# Shaping an antibody against a GYD domain-containing protein

The binder, an antibody Fv, covers a surface of a GYD domain-containing protein where a helix rich in charged side chains lies beside beta strands. Structures and binding outcomes alike are predictions drawn from computer models of the interface, not measurements.

Target sequence: MATYLIFTRLGPDSFKDPAEFRQLADRVSEEIRKRCPGVTWKDSYVTLGRYDIVDVVEANDQAEVERAAMIIRALARATTETMVATPWKEFLQRLG

Starting design: VH: QVQLVQSGAEVKKPGASVKVSCKAFGYVSRQSLTHWVRQAPGQGLEWVGWIASDNGGTNYAQKFQGRVTMTRDTSISTAYMELSRLRSDDTAVYYCARDGNGFWSSDGMEYWGQGTMVTVSS VL: DIQMTQSPSSVSASVGDRVTIACRASQSVDLSVNWYQQRPGKAPQLLIYAVDILKSGVPSRFSGSGSGTDFTLTINSLQPEDFATYYCQQTLYDALTFGGGTKLEIK

Co-folded model of the target and the binder:
């Protein structure tokens, strides 16, 4: 089980108005649930700056996370950057 | 698989209070809302309110303002709804429901408890 | 509060029929409408959210449409398990109001 951060930048073609984004987001969510059942969504944040959305997820199989990122890119017409992450306190325990 | 398990049926007299619990098994996002929905016998669904898991913020339907209190204990994944000054027309099945765990999802009420029958009779 | 008016309140139909259930909001709720199915003695189950997105596992014979104030649930080629009560719900504004329900009965 590993933690991943998925950073998403929405493009100018992702949606035309805020109501479309809500529906788009629900479509992305449902597709990931169907095709990536091994991915557990822990937290999601709307962010300001370089990225628009940051998701914290867990999975045993990296391929599931890769598929989730590609679904986001395809359906939301977005770009993504994905990082594997270790919770801070787990990291510190491993040092000791 | 998320499962919501509610406390058992209650029989109350008018003027009493009832507190219904809703415990989540399986992972449910800390960012999800827990909704309470009631259904009087033979009637439709009526939204009572929600409580936010992360900060305990609440939002109640106007009809229940002043009579309902929602709380939660995140350490045991349990939400509570307390309804006071009960009347006979509060007789209903009370459901808890939680948002789904899908990222970006707005699906609202994906997981439902089994319901708790509350009967108010003299 | 936003009122959600469902019609009809009940409908009789046969297996294989196509059924349409309407839901009207008292003011615009954009694309923020969900549909639920409730079988007798059971908790409601989410069928469709955001007007037309089928929840995973919901058969493709179910569909939703609409925007603004007028919304429709359609069931193509009814199956025996579809005989239940259906509720719409608006999710844009507080007091997440449900419609009054439509009972779908076997003819």
């Amino acid at each position: 089980m590993a933690t991943y951060l998925i950073f998403t930048r929405l493009g100018p073609d992702s949606f035309k108005d805020p109501a479309e984004f809500r529906q788009l987001a629900d479509r992305v969510s449902e597709e990931i649930r169907k095709r990536c059942p091994g991915v557990t969504w822990k937290d999601s944040y709307v962010t300001l700056g370089r990225y628009d959305i940051v998701d914290v997820v867990e999975a045993n199989d990296q391929a599931e996370v890769e598929r989730a990122a590609m679904i986001i890119r395809a359906l939301a017409r977005a770009t993504t950057e994905t990082m594997v992450a270790t919770p801070w306190k787990e990291f510190l325990q491993r040092l000791g | 698989q998320v499962q919501l398990v509610q406390s058992g049926a209650e029989v109350k007299k008018p003027g009493a209070s009832v507190k219904v619990s809703c415990k989540a098994f399986g992972y449910v996002s800390r960012q999800s809302l827990t909704h309470w929905v009631r259904q009087a016998p033979g009637q439709g669904l009526e939204w009572v309110g929600w409580i936010a898991s992360d900060n305990g913020g609440t939002n109640y339907a106007q009809k229940f303002q002043g009579r309902v209190t929602m709380t939660r204990d995140t350490s045991i994944s349990t939400a509570y709804m307390e309804l006071s000054r009960l009347r006979s027309d509060d007789t209903a099945v009370y459901y808890c429901a939680r948002d789904g765990n899908g990222f970006w999802s707005s699906d609202g009420m994906e997981y439902w408890g089994q319901g708790t029958m509350v009967t108010v009779s003299s | 509060d936003i009122q959600m008016t469902q019609s009809p309140s009940s409908v009789s139909a046969s297996v294989g029929d196509r059924v349409t259930i309407a839901c009207r909001a008292s003011q615009s709720v954009d694309l923020s409408v969900n549909w639920y199915q409730q079988r007798p003695g059971k908790a409601p189950q989410l069928l469709i959210y955001a007007v037309d997105i089928l929840k995973s596992g919901v058969p493709s014979r179910f569909s939703g449409s609409g925007s603004g104030t007028d919304f429709t649930l359609t069931i193509n080629s009814l199956q025996p398990e579809d005989f239940a009560t259906y509720y719409c719900q608006q999710t844009l504004y507080d007091a997440l109001t449900f419609g009054g329900g439509t009972k779908l009965e076997i003819k």

Numbering is sequential along each chain rather than following an antibody scheme. Binder residues are marked VH or VL, and unmarked residues belong to the target. Each variant is built on, and compared with, the best design so far.

## 1. VH Phe103Pro

Q: VH Phe103, in CDR-H3, lies against the target's Ile32, Trp41, Asp55 and Ile72, and its backbone hydrogen-bonds to Ser29. What is the net effect of proline here?

A: A predicted gain in binding, and the mutation is kept. Proline retains the backbone bond and rests on Ser29, Ile32 and Trp41. Since it reaches less of the target, the phenyl ring may have been an awkward fit.

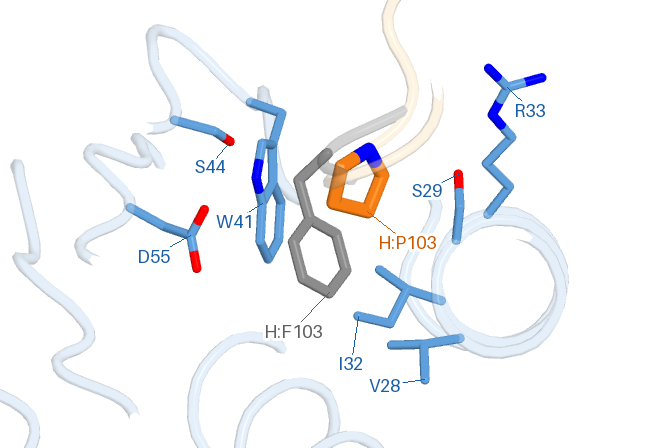
VH Phe103Pro, with the old side chain gray, the new one orange and target residues, including Ser29, Ile32 and Trp41, blue. The close-ups each come from a single predicted structure, whose polar contacts are dashed; the text follows the consensus of the predictions, so the two can differ.

## 2. VH Pro103Arg

Q: Does replacing VH Pro103, which sits against Ser29, Ile32 and Trp41, with arginine damage the interface?

A: No, predicted binding holds, and proline stays. Arginine keeps those contacts and adds Arg33, where like charges may offset the extra packing. Proline's small, rigid ring is apparently not essential.

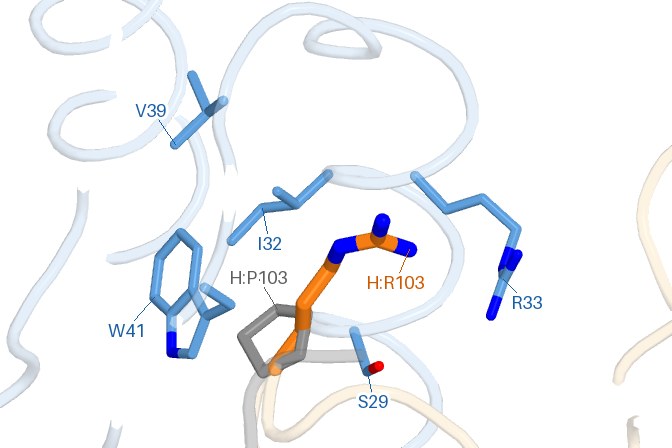
VH Pro103Arg beside target Ser29, Ile32, Arg33 and Trp41.

## 3. VH Asp54Arg + VL Asp30Glu + VL Asp52Asn

Q: VH Asp54 has no stable contact, VL Asp30 touches Ala19, and VL Asp52 hydrogen-bonds to Gln23 and forms a salt bridge with Arg27. What would you anticipate from mutating all three?

A: Essentially no change in predicted binding, so none is kept. The Ala19 and Gln23 contacts survive, while neutral asparagine gives up the Arg27 salt bridge, suggesting that this charge pair contributes little.

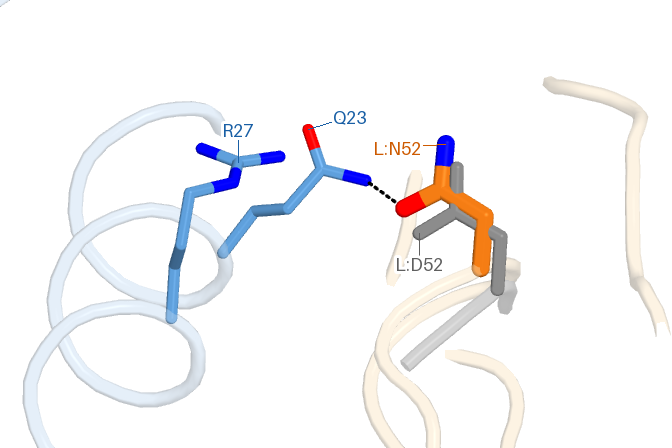
VL Asp52Asn with target Gln23 and Arg27.

## 4. VH Glu110Trp + VL Ala50Ser + VL Val51Leu

Q: VH Glu110 forms a salt bridge with Arg33. In CDR-L2, VL Ala50 touches Gln23 and Asp26, with a backbone hydrogen bond to Gln23, which VL Val51 grazes. Which way does binding move?

A: Upward in the model, and all three mutations are carried forward. Tryptophan lies against Arg33, serine adds a hydrogen bond to Asp26, and leucine still only grazes Gln23. A small hydroxyl plausibly suits the Asp26 carboxylate, though this variant cannot apportion the credit.

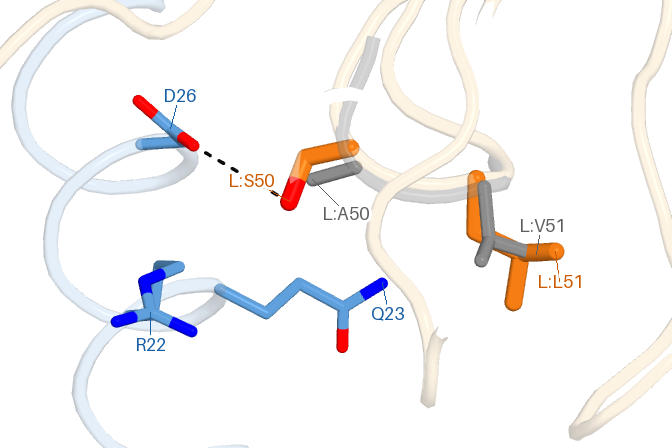
VL Ala50Ser + VL Val51Leu near target Arg22, Gln23 and Asp26.

## 5. VH Gly102Glu + VH Ser106Arg

Q: In CDR-H3, VH Gly102 brushes Ser29, Arg33 and Trp41, and VH Ser106 brushes Asp26. Are two charged replacements likely to strengthen binding?

A: No, they are predicted to weaken it and are dropped. Glutamate gains a salt bridge with Arg33, but arginine finds no lasting partner. Accommodating two long, charged side chains may cost more than the bridge returns.

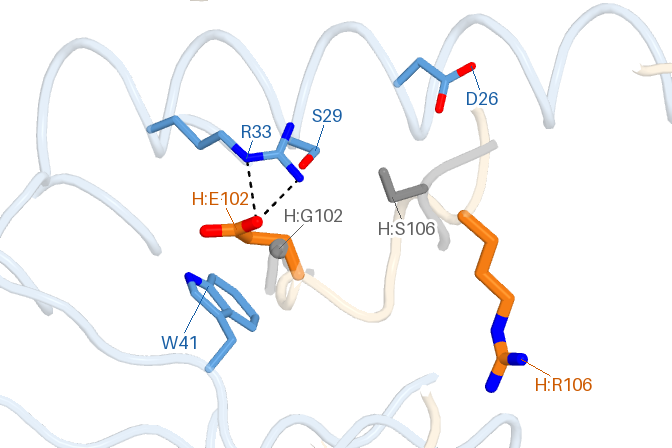
VH Gly102Glu + VH Ser106Arg with target Asp26, Ser29, Arg33 and Trp41.

## 6. VH Gly102Asn + VH Trp110Glu + VL Leu51Ala

Q: VH Gly102 skims Ser29, Arg33 and Trp41, VH Trp110 rests on Arg33, and VL Leu51 grazes Gln23. Claim: this variant and the best design so far bind about equally. True or false?

A: True, as modelled, and the variant is set aside. Asparagine hydrogen-bonds to Ser29 as VH Pro103 loses its own bond there, glutamate restores the Arg33 salt bridge, and alanine falls out of contact. These exchanges may roughly cancel.

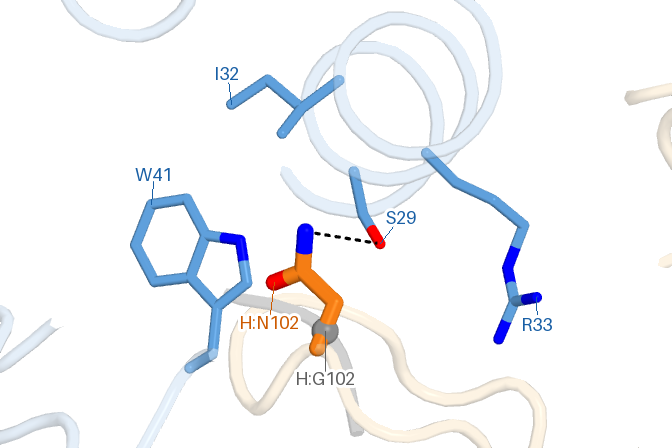
VH Gly102Asn among target Ser29, Ile32, Arg33 and Trp41.

## 7. VH Trp110Asp + VL Ser50Asn + VL Leu54Asn

Q: VH Trp110 leans on Arg33, VL Ser50 hydrogen-bonds to Gln23 and Asp26, and VL Leu54 just reaches Glu30. What is the net effect of these replacements?

A: A predicted loss in binding, so all are discarded. Aspartate pairs with Arg33, and VL Asn54 remains peripheral. VL Asn50 bonds to Asp26 and the Arg22 backbone but loses Gln23. It may fit less neatly than serine, although the other mutations could share the blame.

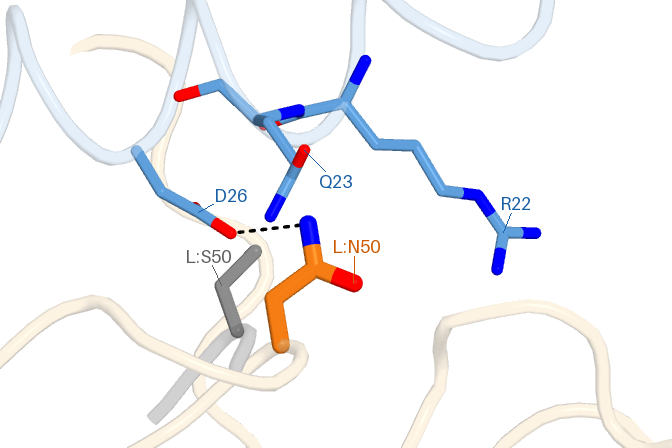
VL Ser50Asn with target Arg22, Gln23 and Asp26.

## 8. VH Gly102His + VL Leu31Tyr

Q: VH Gly102 lightly touches Ser29, Arg33 and Trp41, while VL Leu31, in CDR-L1, sits against Gln23. Do two aromatic replacements damage the interface?

A: No, they are expected to benefit binding, and both are kept. Histidine settles against Ser29 and Trp41, and tyrosine spreads across Ala19, Glu20 and Gln23. Nearby, VH Pro103 trades Ser29 for Ser44. Broader coverage by either ring could explain the gain.

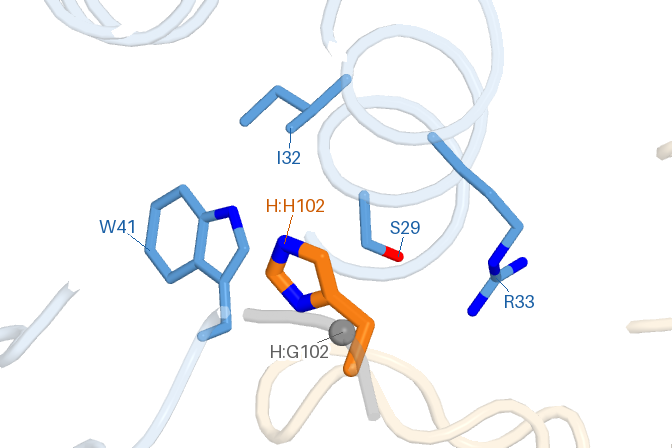
VH Gly102His beside target Ser29, Ile32, Arg33 and Trp41.

## 9. VH Ser105Asn + VL Ile53Val

Q: VH Ser105 has only faint contact with Asp26, Ser29 and Arg33, while VL Ile53 lies along the helix at Asp26, Arg27 and Glu30. What would you anticipate from these conservative mutations?

A: A decline in predicted binding, and neither is kept. Asparagine hydrogen-bonds to Asp26, but the shorter valine reaches only Glu30. Lost packing is one possible cause, as are bonds lost elsewhere to Arg22 and Arg33.

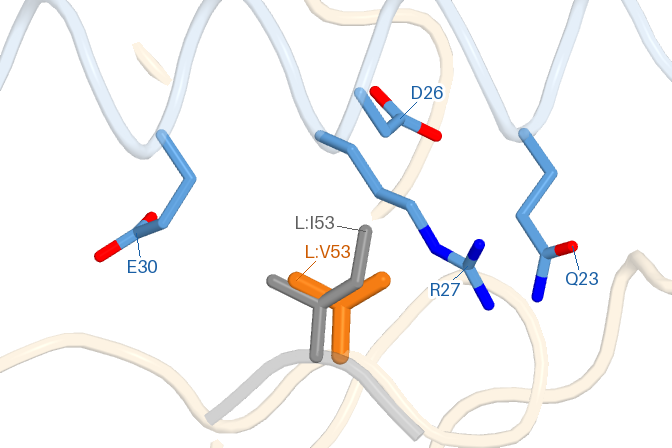
VL Ile53Val with target Gln23, Asp26, Arg27 and Glu30.

## 10. VH Val28Thr

Q: VH Val28, in CDR-H1, makes no consistent contact with the target. In which direction does threonine move binding, if at all?

A: Upward: computed binding improves, and threonine is carried forward. It takes over the Thr40 contact from VH Tyr27, and its backbone hydrogen-bonds to Lys42. VH Arg30 also gains a backbone-to-backbone bond with Lys42. A polar side chain of valine's shape seems to let the loop settle along the strand.

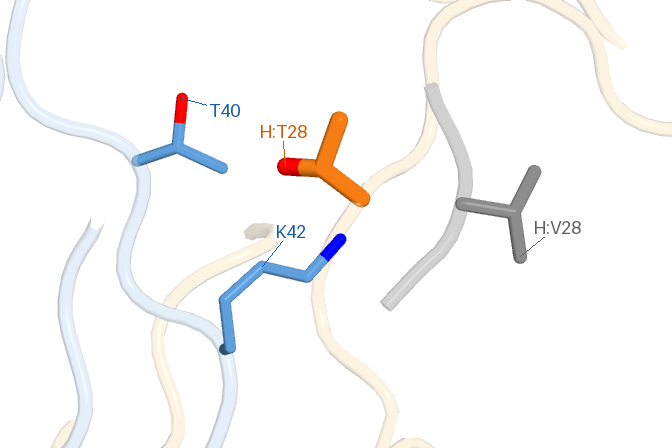
VH Val28Thr next to target Thr40 and Lys42.

## 11. VH Ser29Val + VH Arg30Glu

Q: VH Ser29 grazes Trp41 and Lys42. VH Arg30 forms a salt bridge with Asp43 and a backbone bond with Lys42, but sits near that lysine's positive charge. Is this pair of mutations likely to strengthen binding?

A: No, the model has it weakening, and the pair is dropped. Valine remains marginal, glutamate disengages, and VH Thr28 loses its hold on Thr40 and Lys42. Repulsion from Asp43 may push the loop off the strand.

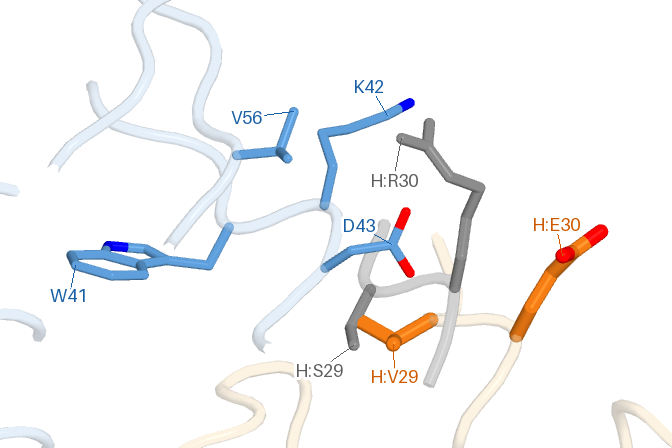
VH Ser29Val + VH Arg30Glu near target Trp41, Lys42 and Asp43.

## 12. VL Ser50Val

Q: VL Ser50 hydrogen-bonds to Asp26 and, through its backbone, to Gln23. Claim: valine serves about equally well. True or false?

A: False; predicted binding is far worse, so serine stays. Valine touches both residues but bonds to neither, and VL Tyr49 loses its bond to Arg33. A branched, nonpolar group probably crowds the site and deprives the Asp26 carboxylate of a partner.

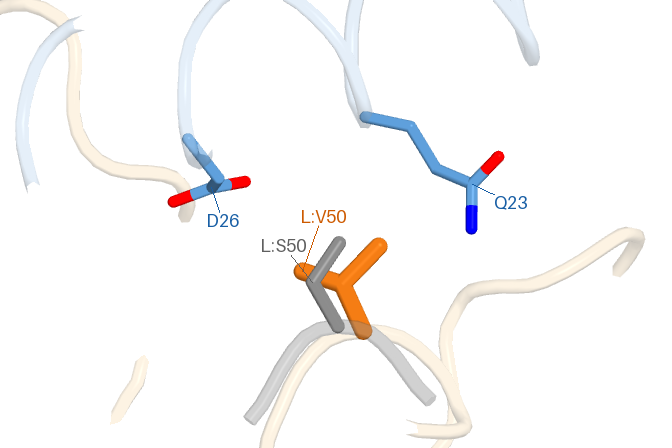
VL Ser50Val against target Gln23 and Asp26.

## 13. VL Tyr49Ala + VL Lys55Leu + VL Thr91Ser

Q: The framework residue VL Tyr49 covers Asp26 and Glu30 and hydrogen-bonds to Glu30 and Arg33. VL Lys55 skims Glu30, and the VL Thr91 backbone bonds to Arg22. What is the net effect of changing all three?

A: No net effect is predicted, and the variant is not adopted. Alanine and serine lose steady contact, while leucine only brushes Glu30 and Lys34. The contacts do not explain why these losses cost so little.

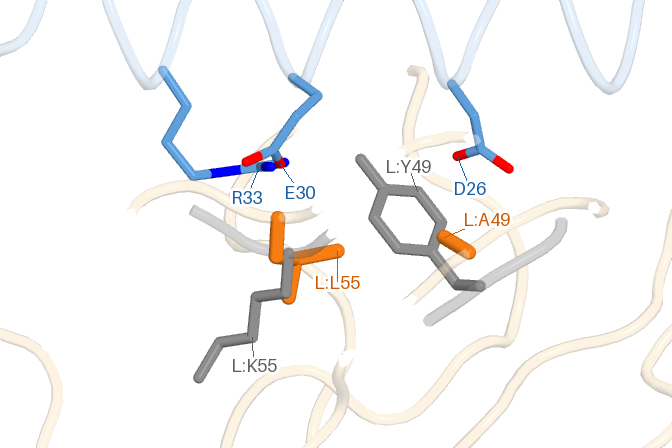
VL Tyr49Ala + VL Lys55Leu with target Asp26, Glu30 and Arg33.

## 14. VH His102Ile

Q: VH His102 rests on Ser29 and Trp41. Does isoleucine in its place harm the interface?

A: No, modelled binding holds, and histidine remains. Isoleucine keeps Trp41 and exchanges Ser29 for Arg33, suggesting that nonpolar packing can stand in for the imidazole ring.

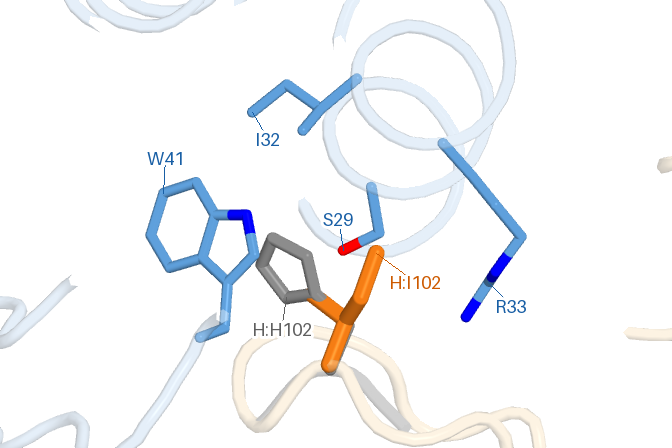
VH His102Ile among target Ser29, Ile32, Arg33 and Trp41.

## 15. VH Gly100Ser + VH Trp110Glu

Q: Both positions engage Arg33, VH Gly100 through a backbone hydrogen bond and VH Trp110 through packing. What outcome would you anticipate?

A: A predicted decline, so both mutations are discarded. Serine hydrogen-bonds to Arg33 and glutamate forms a salt bridge with it, but CDR-H1 loses its backbone bonds to Lys42. Because the same glutamate appeared in variant 6 without a net loss, replacing the flexible glycine may be part of the cost.

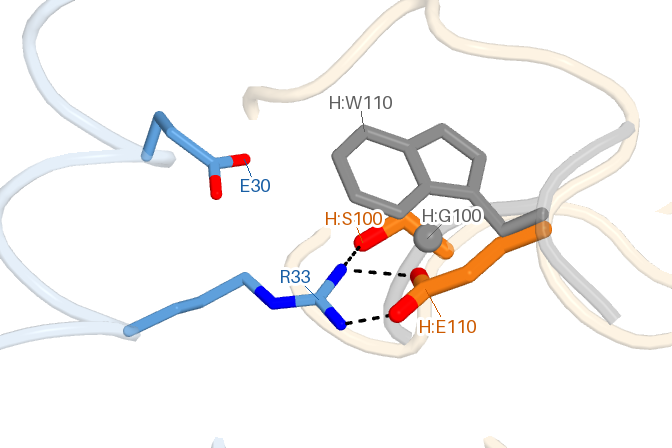
VH Gly100Ser + VH Trp110Glu beside target Glu30 and Arg33.

## 16. VH Ser105Tyr

Q: In the best design so far, VH Ser105 hydrogen-bonds to Ser29 and Arg33. Is tyrosine likely to strengthen binding?

A: No, it is computed to weaken it, and serine stays. Tyrosine lies across Ser29, Glu30 and Arg33 and hydrogen-bonds to each, yet VL Tyr49 loses its bond to Arg33. The large ring may be competing for a surface that is already occupied.

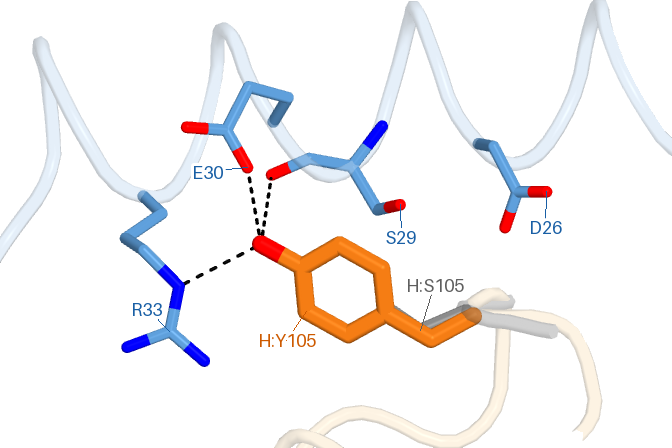
VH Ser105Tyr with target Asp26, Ser29, Glu30 and Arg33.

## 17. VL Tyr31Gln + VL Tyr49Leu + VL Ser56Phe

Q: VL Tyr31 spans Ala19, Glu20 and Gln23, VL Tyr49 engages Asp26, Glu30 and Arg33, and the VL Ser56 backbone bonds to Glu30. Claim: these mutations leave binding about equal. True or false?

A: True, by prediction, and none is carried forward. Glutamine touches only Gln23, and leucine retains the packing on Asp26 and Glu30 without tyrosine's hydrogen bonds. Phenylalanine keeps the backbone bond and reaches Lys34, perhaps making up the difference.

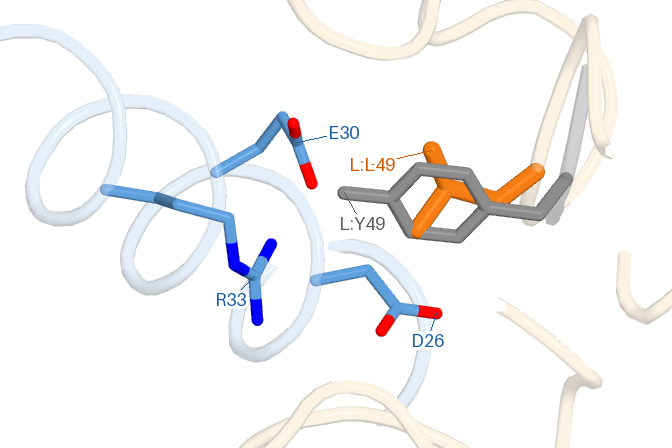
VL Tyr49Leu near target Asp26, Glu30 and Arg33.

## 18. VL Ser32Asn

Q: VL Ser32, in CDR-L1, scarcely reaches Arg22. What is the net effect of asparagine?

A: None is predicted, so serine is retained. Asparagine gains a hydrogen bond to Arg22, which may merely replace bonds that both would otherwise make with water.

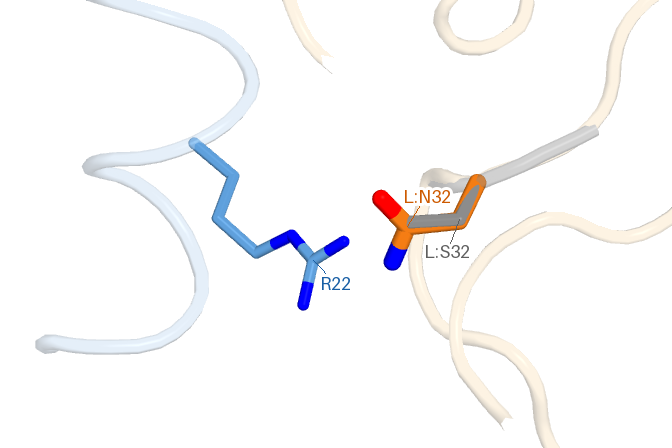
VL Ser32Asn with target Arg22.

## The resulting design

Variant 10 is the best overall. It carries VH Val28Thr + VH Gly102His + VH Phe103Pro + VH Glu110Trp + VL Leu31Tyr + VL Ala50Ser + VL Val51Leu. It is predicted to bind far better than the starting design, with moderate confidence in the modelled interface.

Final design: VH: QVQLVQSGAEVKKPGASVKVSCKAFGYTSRQSLTHWVRQAPGQGLEWVGWIASDNGGTNYAQKFQGRVTMTRDTSISTAYMELSRLRSDDTAVYYCARDGNHPWSSDGMWYWGQGTMVTVSS VL: DIQMTQSPSSVSASVGDRVTIACRASQSVDYSVNWYQQRPGKAPQLLIYSLDILKSGVPSRFSGSGSGTDFTLTINSLQPEDFATYYCQQTLYDALTFGGGTKLEIK

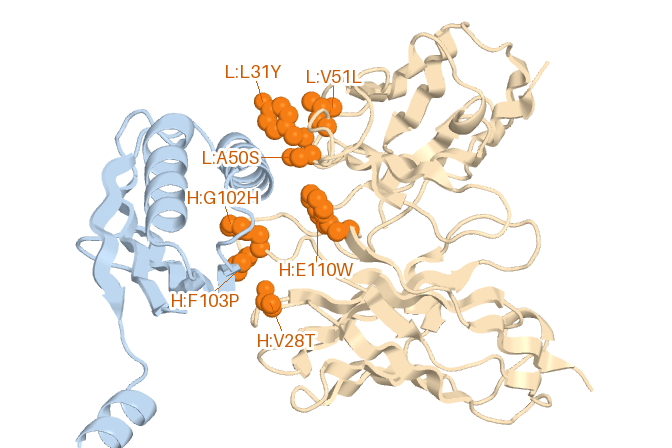
The whole final complex, with the target pale blue, the binder pale orange and side chains that differ from the start as orange spheres.

## What this target wants from a binder

Along the helix, the predictions favor a small hydrogen-bond donor facing Asp26, as VL Ser50 provides, and they strongly disfavor valine there. They also favor compact VH Ser105 over tyrosine. Keeping the reach of VL Ile53 and the flexibility of VH Gly100 looks prudent, although neither was mutated alone.

Between helix and strands, VH Trp104 contacts Ala25, Val28, Ile53 and Ile72 and hydrogen-bonds to Asp55. It looks like an anchor but was never varied. Beside it, the models prefer proline or arginine to phenylalanine at VH 103, and accept either histidine or isoleucine against Trp41 at VH 102.

At the strand from Thr40 to Ser44, the predictions favor a CDR-H1 held by backbone hydrogen bonds, with polar VH Thr28 and, probably, a positive rather than acidic residue at VH 30 opposite Asp43.

VH Trp110 and VL Tyr31 supply broad rings for packing, though their individual worth is unresolved, and VL 32, 49 and 52 appear tolerant of change. Avoid adding contacts for their own sake: no variant that introduced an acidic partner for Arg33 improved predicted binding.